# Sequence variants of an antibody Fv against KH domain-containing, RNA-binding, signal transduction-associated protein 3

Target, KH domain-containing, RNA-binding, signal transduction-associated protein 3 (possibly one domain of it): IDKFQKGEGKEDEKYIDVVINKNMKLGQKVLIPVKQFPKFNFVGKLLGPRGNSLKRLQEETLTKMSILGKGSMRDKAKEEELRKSGEAKYFHLNDDLHVLIEVFAPPAEAYARMGHALEEIKKFLIP

Starting antibody, heavy chain then light chain, each numbered sequentially: VH: QVQLKQSGPGLVQPGGSLSITCTVSGFFLAGYEDHWVRQSPGKGLEWLGVINSSKNPRYNTPFTSRLSINKDNSKSQVFFKMNSLQSNDTAIYYCARTWEPFWLDIEYWGQGTLVTVSA VL: DIQMTQSPVILSVSPGERVSFSCRASQSIGNGVHWYQQRTNGSPRLLIKYASDLESGIPSRFSGSGSGTDFTLSINSVESEDIADYYCQQVKRWPLTFGAGTKLELK

Predicted starting complex, target first:
């Protein structure tokens, strides 16, 4: 029987602390090793044909994944234009190239999904 | 619950320096940005700057020469330092946290730190 | 810098009335506006994000609308707990900027 913090003085009844089932947000950045492998097209490998590899990875891990940072956009001239534009949403273009993995789920589930995603993404970060 | 707790109030002499530590508790690992905003009777809410989880900062132009924002991700702490304070810097200073890369989770605000610069 | 102009400075209403807060940007910002409530001695509290998206935990009597340069926050039936200052903030471009606020008070 669940019992909230209210309800003092019920000695003969079993009570259970309310477990917060609220969703939480977890985020993790995974550096893409472009310095170690400067000629390898990690963005292309992560996305796959028509972006289907990244889409499948997100679906299998139940996470959202975004490729962000310097080198994340195909058109490098446009990327530099946006970086200098002063638009707040392009702030990430000042960071090294990375994948941002995001999870929105109850605590135990969130950590499990993040762990699974981190294991799966490693396969894409090796040439 | 995510909570932002700021170090206590400050009294600063003109020309002096202000340091505030914002300590974040909760279940965030990365993927957030930390903002600083101040509020004064004369100027209302004024955005001062931001630092992302990769420790890249951006400052509002008038503050660039005297403001430094840093962070220690392992301790979940964000550090605000401003130099050369004058009486018009008297304000309540807030830290606030948003979710990268977009403004999805900007609901997290510290309790505010009242800073008084003696006239 | 993008200037955010709020009007009026003060709104005086009776409980149960509908009230609207106006915010105008000096240039187009799409839907890049957030709305905050601040009660006396409190920190800002996010109400509406991206012009119209109600933040989790905010009562449904609050709503937001607008795009481009003209934005509106509405309370369809004011309650006594809604007495506060209300601010808009643009989040389209650096530096982020706030309006000067509108004070909501009871008659």
């Amino acid at each position: 029987i669940d019992k909230f913090q209210k309800g003092e003085g019920k000695e003969d009844e079993k009570y259970i602390d309310v477990v917060i089932n609220k969703n939480m947000k977890l985020g993790q950045k995974v550096l893409i090793p472009v310095k170690q492998f400067p000629k390898f097209n990690f963005v292309g490998k992560l996305l796959g044909p028509r972006g289907n590899s990244l889409k499948r990875l997100q679906e299998e891990t139940l996470t959202k994944m975004s490729i962000l940072g310097k080198g994340s956009m195909r058109d490098k001239a446009k990327e530099e234009e946006l970086r200098k534009s002063g638009e707040a949403k392009y702030f990430h273009l000042n960071d090294d190239l990375h994948v941002l993995i995001e999870v929105f789920a109850p605590p135990a589930e969130a950590y499990a999904r993040m762990g699974h995603a981190l294991e799966e993404i490693k396969k894409f970060l090796i040439p | 619950q995510v909570q932002l707790k700021q170090s206590g109030p400050g009294l600063v002499q003109p020309g002096g320096s202000l340091s505030i530590t914002c300590t974040v508790s909760g279940f965030f690992l990365a993927g957030y940005e930390d903002h600083w905003v101040r509020q004064s009777p004369g100027k209302g809410l004024e955005w001062l700057g931001v630092i992302n989880s990769s420790k890249n900062p951006r400052y509002n132009t008038p503050f660039t020469s005297r403001l430094s924002i840093n962070k220690d991700n392992s301790k979940s702490q964000v550090f605000f330092k401003m130099n050369s304070l004058q009486s018009n810097d008297t304000a309540i200073y807030y830290c606030a946290r948003t979710w990268e890369p977009f403004w999805l989770d900007i609901e997290y605000w510290g309790q505010g730190t009242l800073v008084t610069v003696s006239a | 810098d993008i200037q955010m102009t709020q009007s009026p400075v003060i709104l005086s209403v009776s409980p149960g009335e509908r009230v609207s807060f106006s915010c105008r940007a000096s240039q187009s910002i799409g839907n890049g506006v957030h709305w905050y409530q601040q009660r006396t001695n409190g920190s800002p509290r996010l109400l509406i994000k991206y012009a119209s998206d109600l933040e989790s935990g905010i009562p449904s009597r609050f709503s937001g609308s607008g795009s481009g340069t003209d934005f509106t926050l509405s309370i369809n039936s004011v309650e006594s707990e809604d007495i506060a200052d209300y601010y808009c903030q643009q989040v389209k471009r650096w530096p982020l900027t706030f309006g000067a606020g509108t004070k909501l008070e009871l008659k």

All structures and binding outcomes described here were computed from predicted interfaces; none has been measured.

## Heavy-chain N52S + E100P, light-chain R93D

The first parent sequence was the starting antibody. Heavy-chain N52, in CDR-H2, lay against target F91 and hydrogen-bonded to D95. Heavy-chain E100, in CDR-H3, formed a salt bridge with K29, though D95 sat nearby with the same charge. Light-chain R93, in CDR-L3, reached the backbone of S85 and rested on G86. Together, the three mutations were predicted to diminish binding severely. The model gave no reliable placement for the new side chains, so contacts cannot explain the result; loss of the E100 charge is one plausible contributor.

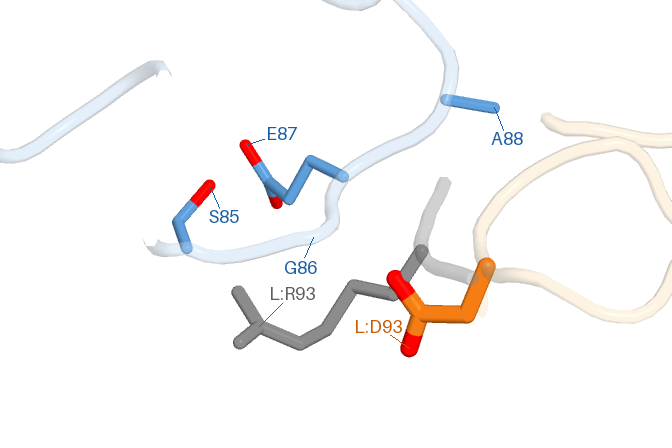
Close-up of light-chain R93D near target residues S85, G86, E87 and A88, with the old side chain gray, the new one orange and the target blue. Only one of the repeated predictions is pictured each time, with dashes for its possible hydrogen bonds; the discussion ignores those that don't recur across predictions.

## Heavy-chain N56P + E100R + F102Y

In the same parent sequence, heavy-chain N56 (CDR-H2) hydrogen-bonded to D95 and the backbone of N94, E100 paired with K29, and F102 (CDR-H3) only grazed K89. This variant was disfavored by the calculation. The binder shifted on the target, and Y102 gained hydrogen bonds to K29, D95 and H98, along with contacts to L68, F91 and H92. R100 moved against E102, while P56 held no lasting contact. The new tyrosine contacts evidently did not compensate, perhaps because proline cannot replace asparagine's polar side chain.

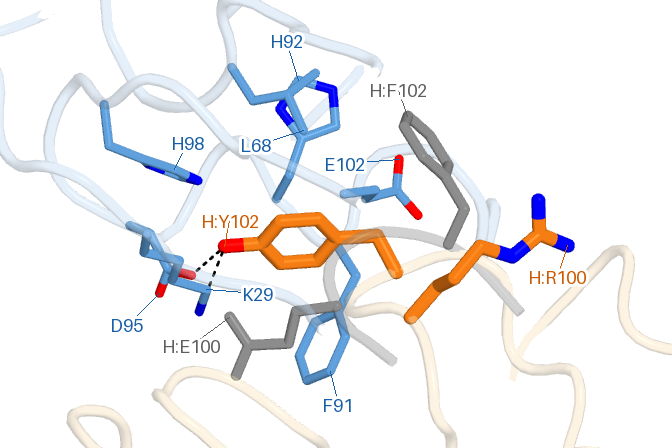
Close-up of heavy-chain F102Y and E100R near target residues K29, L68, F91, H92, D95, H98 and E102.

## Light-chain K92H

Light-chain K92, in CDR-L3, shared a backbone-to-backbone hydrogen bond with target A88. Replacing it alone left predicted affinity essentially unchanged, and the parent sequence was retained. H92 kept the backbone bond and added side-chain contact with E87. Because that bond does not depend on side-chain identity, its survival may explain why the mutation was tolerated.

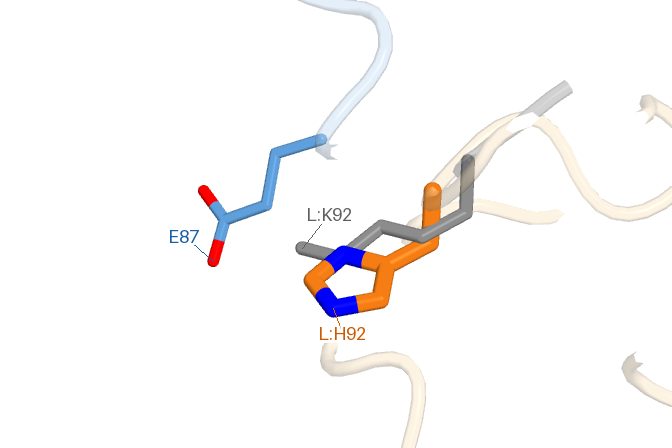
Close-up of light-chain K92H near target residue E87.

## Light-chain W94L

Light-chain W94 (CDR-L3) lay against G86, A88 and F91 and also made a backbone-to-backbone hydrogen bond with G86. As a single mutation, W94L was expected to yield a much weaker binder. L94 preserved the backbone bond and still touched A88 and F91, but lost its side-chain contact with G86. The likely reason is the loss of a large aromatic surface beside F91.

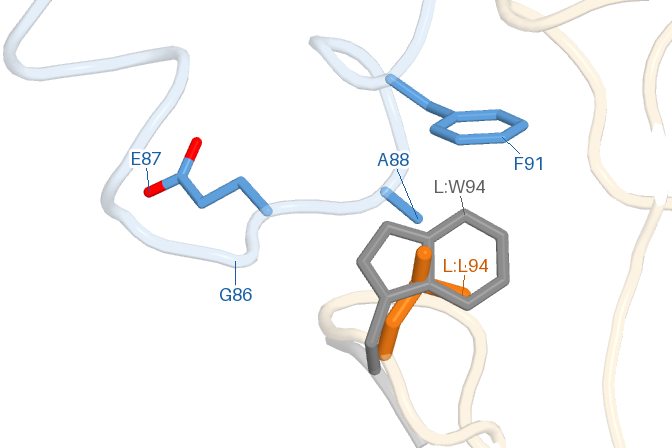
Close-up of light-chain W94L near target residues G86, E87, A88 and F91.

## Heavy-chain A30V + S53N + R58G

Heavy-chain A30 (CDR-H1) made a backbone-to-backbone hydrogen bond with G27. In CDR-H2, S53 hydrogen-bonded to K29 and R58 lay against F91. With all three replaced, the modelled interface deteriorated, and the parent sequence stood. V30 touched Q28 but lost the bond to G27; N53 and G58 were left with only slight contact. Glycine's lack of a side chain may have contributed by uncovering F91, although the three effects cannot be separated.

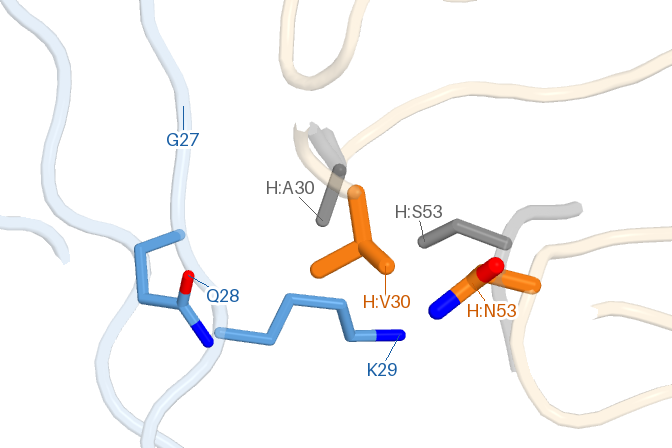
Close-up of heavy-chain A30V and S53N near target residues G27, Q28 and K29.

## Heavy-chain P57T

Heavy-chain P57, in CDR-H2, made only marginal contact with F91. Exchanging it for threonine was predicted to boost binding, and P57T entered the parent sequence. T57 itself came no closer to F91, although neighboring N56 now rested on N94. Direct contacts therefore do not account for the gain; threonine may simply allow the loop more freedom than proline.

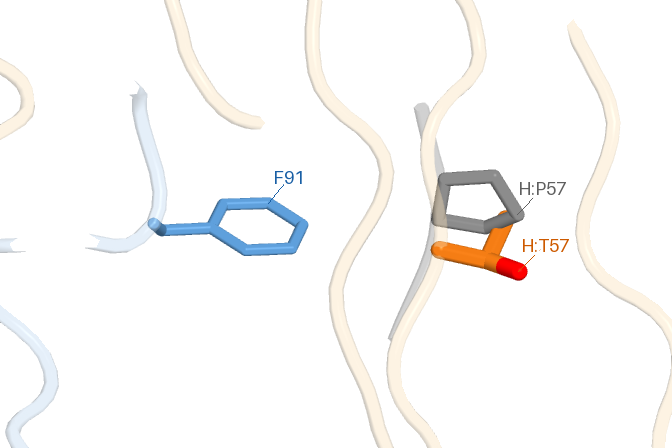
Close-up of heavy-chain P57T near target residue F91.

## Heavy-chain A30I + S54A, light-chain W94F

In the updated parent sequence, heavy-chain A30 lay lightly near G27, Q28 and K29, and S54 (CDR-H2) near K29 and D95. Light-chain W94 still covered G86, A88 and F91. The combination had lower predicted affinity. I30 and A54 made only slight contacts, whereas F94 retained the backbone bond to G86 and its contacts with A88 and F91. Loss of the serine hydroxyl beside two charged residues is a possible reason, but no single mutation was isolated.

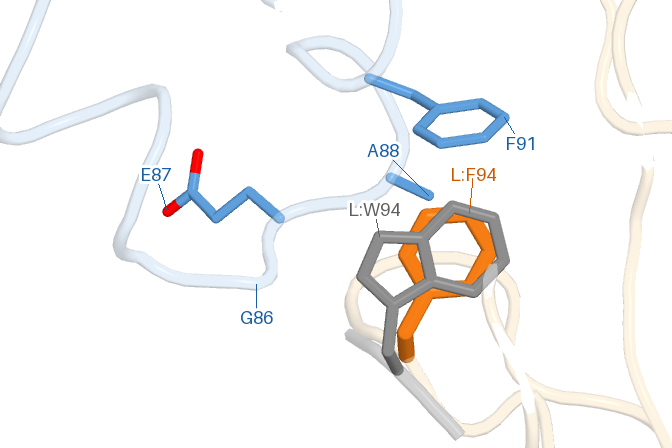
Close-up of light-chain W94F near target residues G86, E87, A88 and F91.

## Heavy-chain S54R + L104Y, light-chain K92R

Here S54 again sat near K29 and D95, heavy-chain L104 (CDR-H3) rested on A88, and light-chain K92 held its backbone bond to A88. The calculation rated the variant a weaker binder than its parent sequence. R54 contacted D95, and R92 kept the backbone bond while forming a salt bridge with E87. Y104, however, had no stable contact. Losing leucine's nonpolar contact with A88 may have outweighed the new charge pairing.

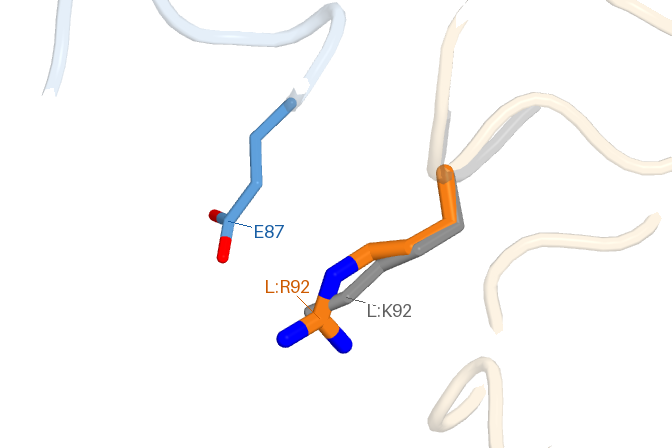
Close-up of light-chain K92R near target residue E87.

## Heavy-chain L29S, light-chain K92H + W94F

Heavy-chain L29, in CDR-H1, made slight contact with G27 and Q28. Light-chain K92 and W94 held their backbone bonds to A88 and G86, with W94 also covering F91. The modelled interface improved, so all three mutations were carried forward. S29 stayed near L26 and G27, H92 met E87, and F94 still touched A88 and F91. Elsewhere, heavy-chain W103 gained contact with K25, K64 and E102. Retaining an aromatic ring beside F91 plausibly helped F94 succeed where leucine did not, but the gain belongs to the set.

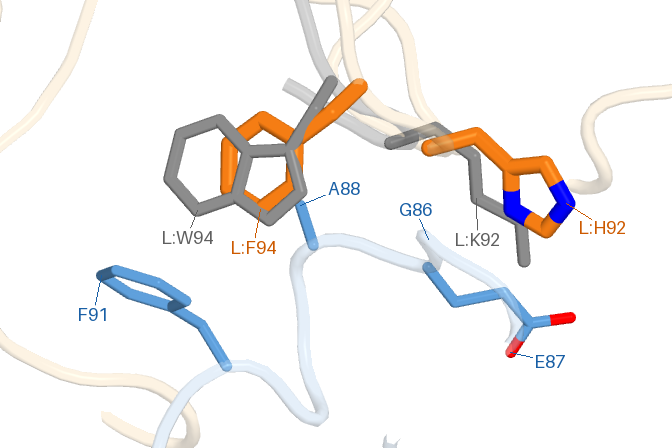
Close-up of light-chain W94F and K92H near target residues G86, E87, A88 and F91.

## Heavy-chain S29Q + N52V + E100D

The new parent sequence had S29 near L26 and G27, N52 against F91 and bonded to D95, and E100 paired with K29. This variant was predicted to bind far less strongly. The pose shifted: D100 paired with K25 instead, close to the like-charged E102, and V52 touched F91 without the bond to D95. Valine's inability to hydrogen-bond through its side chain may be part of the cause; Q29 gained only slight contact.

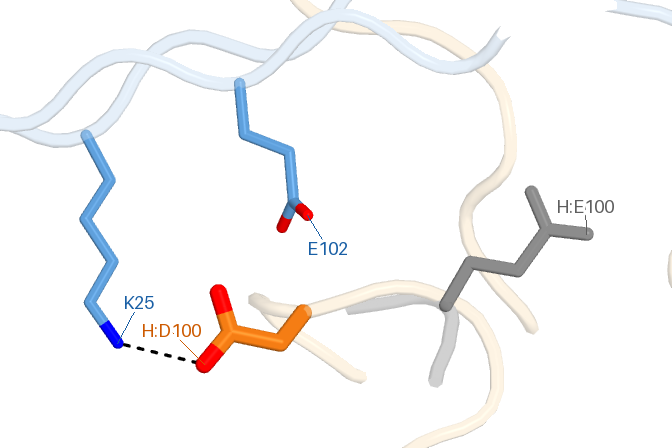
Close-up of heavy-chain E100D near target residues K25 and E102.

## Heavy-chain G31I

Heavy-chain G31, in CDR-H1, passed close to K29 and L100 with little contact. Alone, its replacement by isoleucine was disfavored by the calculation. I31 touched G27, Q28, K29, L100 and E102, yet the neighboring F28 lost its backbone bond with G27. More contact did not mean a better prediction; the added bulk may have disturbed the loop.

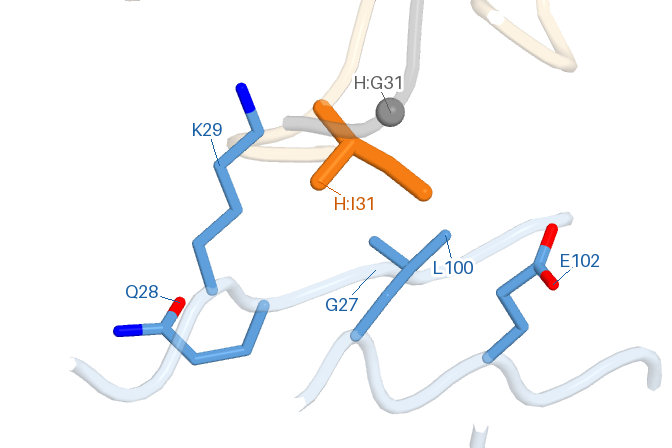
Close-up of heavy-chain G31I near target residues G27, Q28, K29, L100 and E102.

## Heavy-chain S53D + W103E + D105Y

S53 hydrogen-bonded to K29. In CDR-H3, W103 contacted K25, K64 and E102, while D105 formed a salt bridge with K25. Changing all three produced no clear difference in predicted affinity, and the parent sequence remained. D53 gained a salt bridge with K29, although D95 lay nearby; E103 approached the like-charged E102, and Y105 barely met K25. A charge pair gained at one lysine and lost at another may have balanced out.

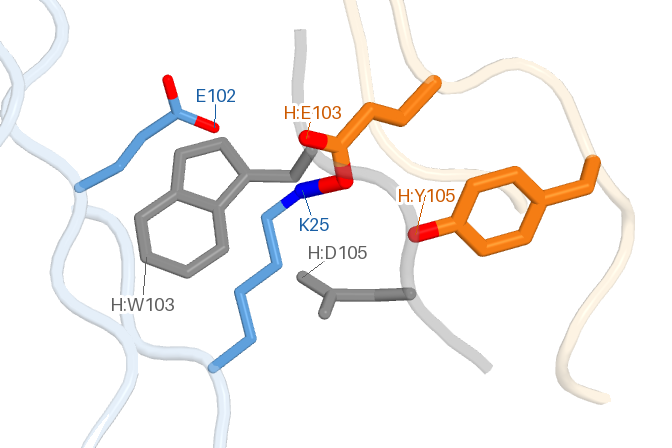
Close-up of heavy-chain W103E and D105Y near target residues K25 and E102.

## Heavy-chain T57V + R58Y, light-chain H92L

T57 lay at the edge of F91, R58 ran lightly past R83, G86 and F91, and light-chain H92 contacted E87 while holding its backbone bond to A88. The variant was expected to be a weaker binder. Y58 settled on F91, but L92 lost contact with E87 and kept only the backbone bond. Leucine's nonpolar side chain suits an acidic neighbor poorly, which may have contributed.

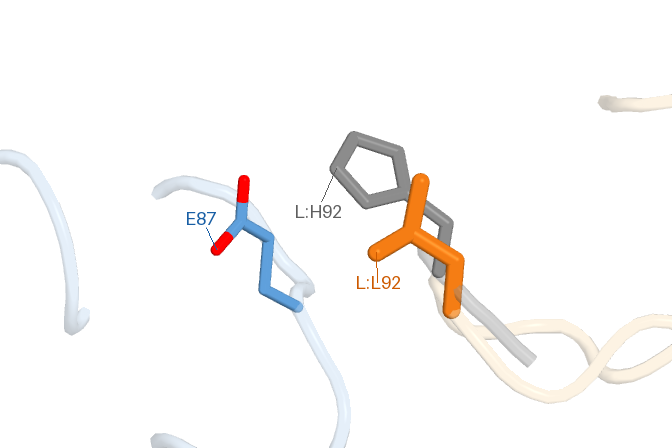
Close-up of light-chain H92L near target residue E87.

## Heavy-chain S53D + F102L + W103E

S53 again bonded to K29, and W103 contacted K25, K64 and E102. F102 made a hydrogen bond to K64 through its own backbone. The combination was favored by the calculation and became the parent sequence. D53 formed a salt bridge with K29, L102 settled against L68 and H92, and E103 had no stable contact. E100 lost its pairing with K29. Leucine's nonpolar contact with L68 is a reasonable contributor, but the gain cannot be assigned to one mutation.

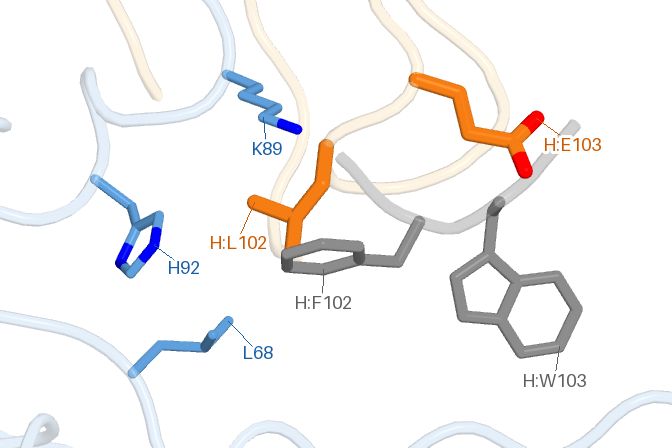
Close-up of heavy-chain F102L and W103E near target residues L68, K89 and H92.

## Heavy-chain S29H + S54D + P101E

In this parent sequence S29 touched K25, S54 bonded to K29 and lay on D95, and P101 (CDR-H3) rested on L100 and E102. Predicted affinity fell sharply. H29 moved to L26 and G27, and D54 paired with K29 while facing D95. E101 lost the contacts with L100 and E102 and also came near D95. Added negative charge beside D95 probably hurt.

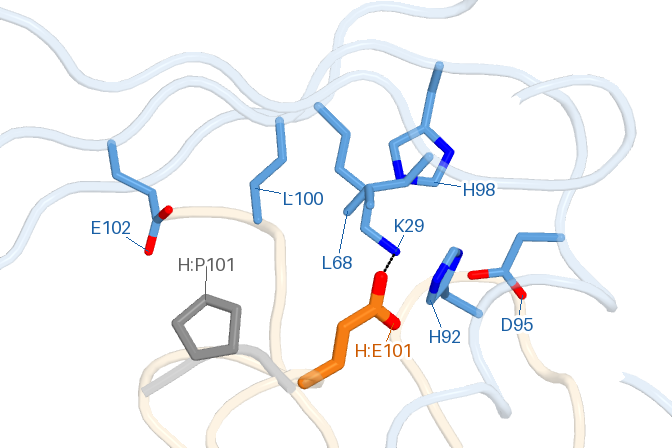
Close-up of heavy-chain P101E near target residues K29, L68, H92, D95, H98, L100 and E102.

## Final design

The best design overall combined heavy-chain L29S, S53D, P57T, F102L and W103E with light-chain K92H and W94F. It was predicted to bind far better than the starting antibody.

Final antibody, heavy chain then light chain: VH: QVQLKQSGPGLVQPGGSLSITCTVSGFFSAGYEDHWVRQSPGKGLEWLGVINDSKNTRYNTPFTSRLSINKDNSKSQVFFKMNSLQSNDTAIYYCARTWEPLELDIEYWGQGTLVTVSA VL: DIQMTQSPVILSVSPGERVSFSCRASQSIGNGVHWYQQRTNGSPRLLIKYASDLESGIPSRFSGSGSGTDFTLSINSVESEDIADYYCQQVHRFPLTFGAGTKLELK

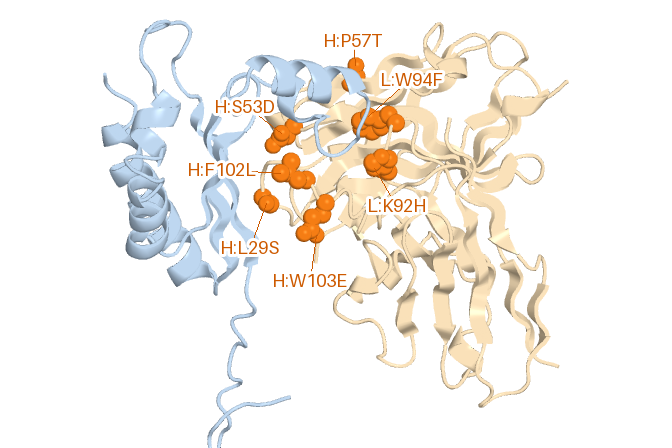
The whole final complex, with the target pale blue, the binder pale orange and the side chains that differ from the start shown as orange spheres.

## What this target wants from a binder

The predictions favor an aromatic light-chain residue 94 beside F91: leucine alone was strongly disfavored, while phenylalanine appeared in both a losing and a winning combination. Light-chain H92 suits E87, though it was neutral by itself.

In heavy-chain CDR-H2, N52 and N56 offer polar side chains to D95 and N94, and every replacement tried fell within a losing combination. D53 can pair with K29, whereas S54 is best left small and polar. T57 helped without an evident contact.

In CDR-H3, E100 supplies negative charge to the K25 and K29 region; proline, arginine and aspartate all occurred in losing sets. Nonpolar P101, L102 and L104 suit L100, L68 and A88 respectively. In CDR-H1, the predictions favor keeping A30 and G31 small.

The main things to avoid are extra acids near D95, bulk at heavy-chain position 31, and the assumption that more contacts mean stronger predicted binding. Where mutations were tested together, these preferences remain tentative.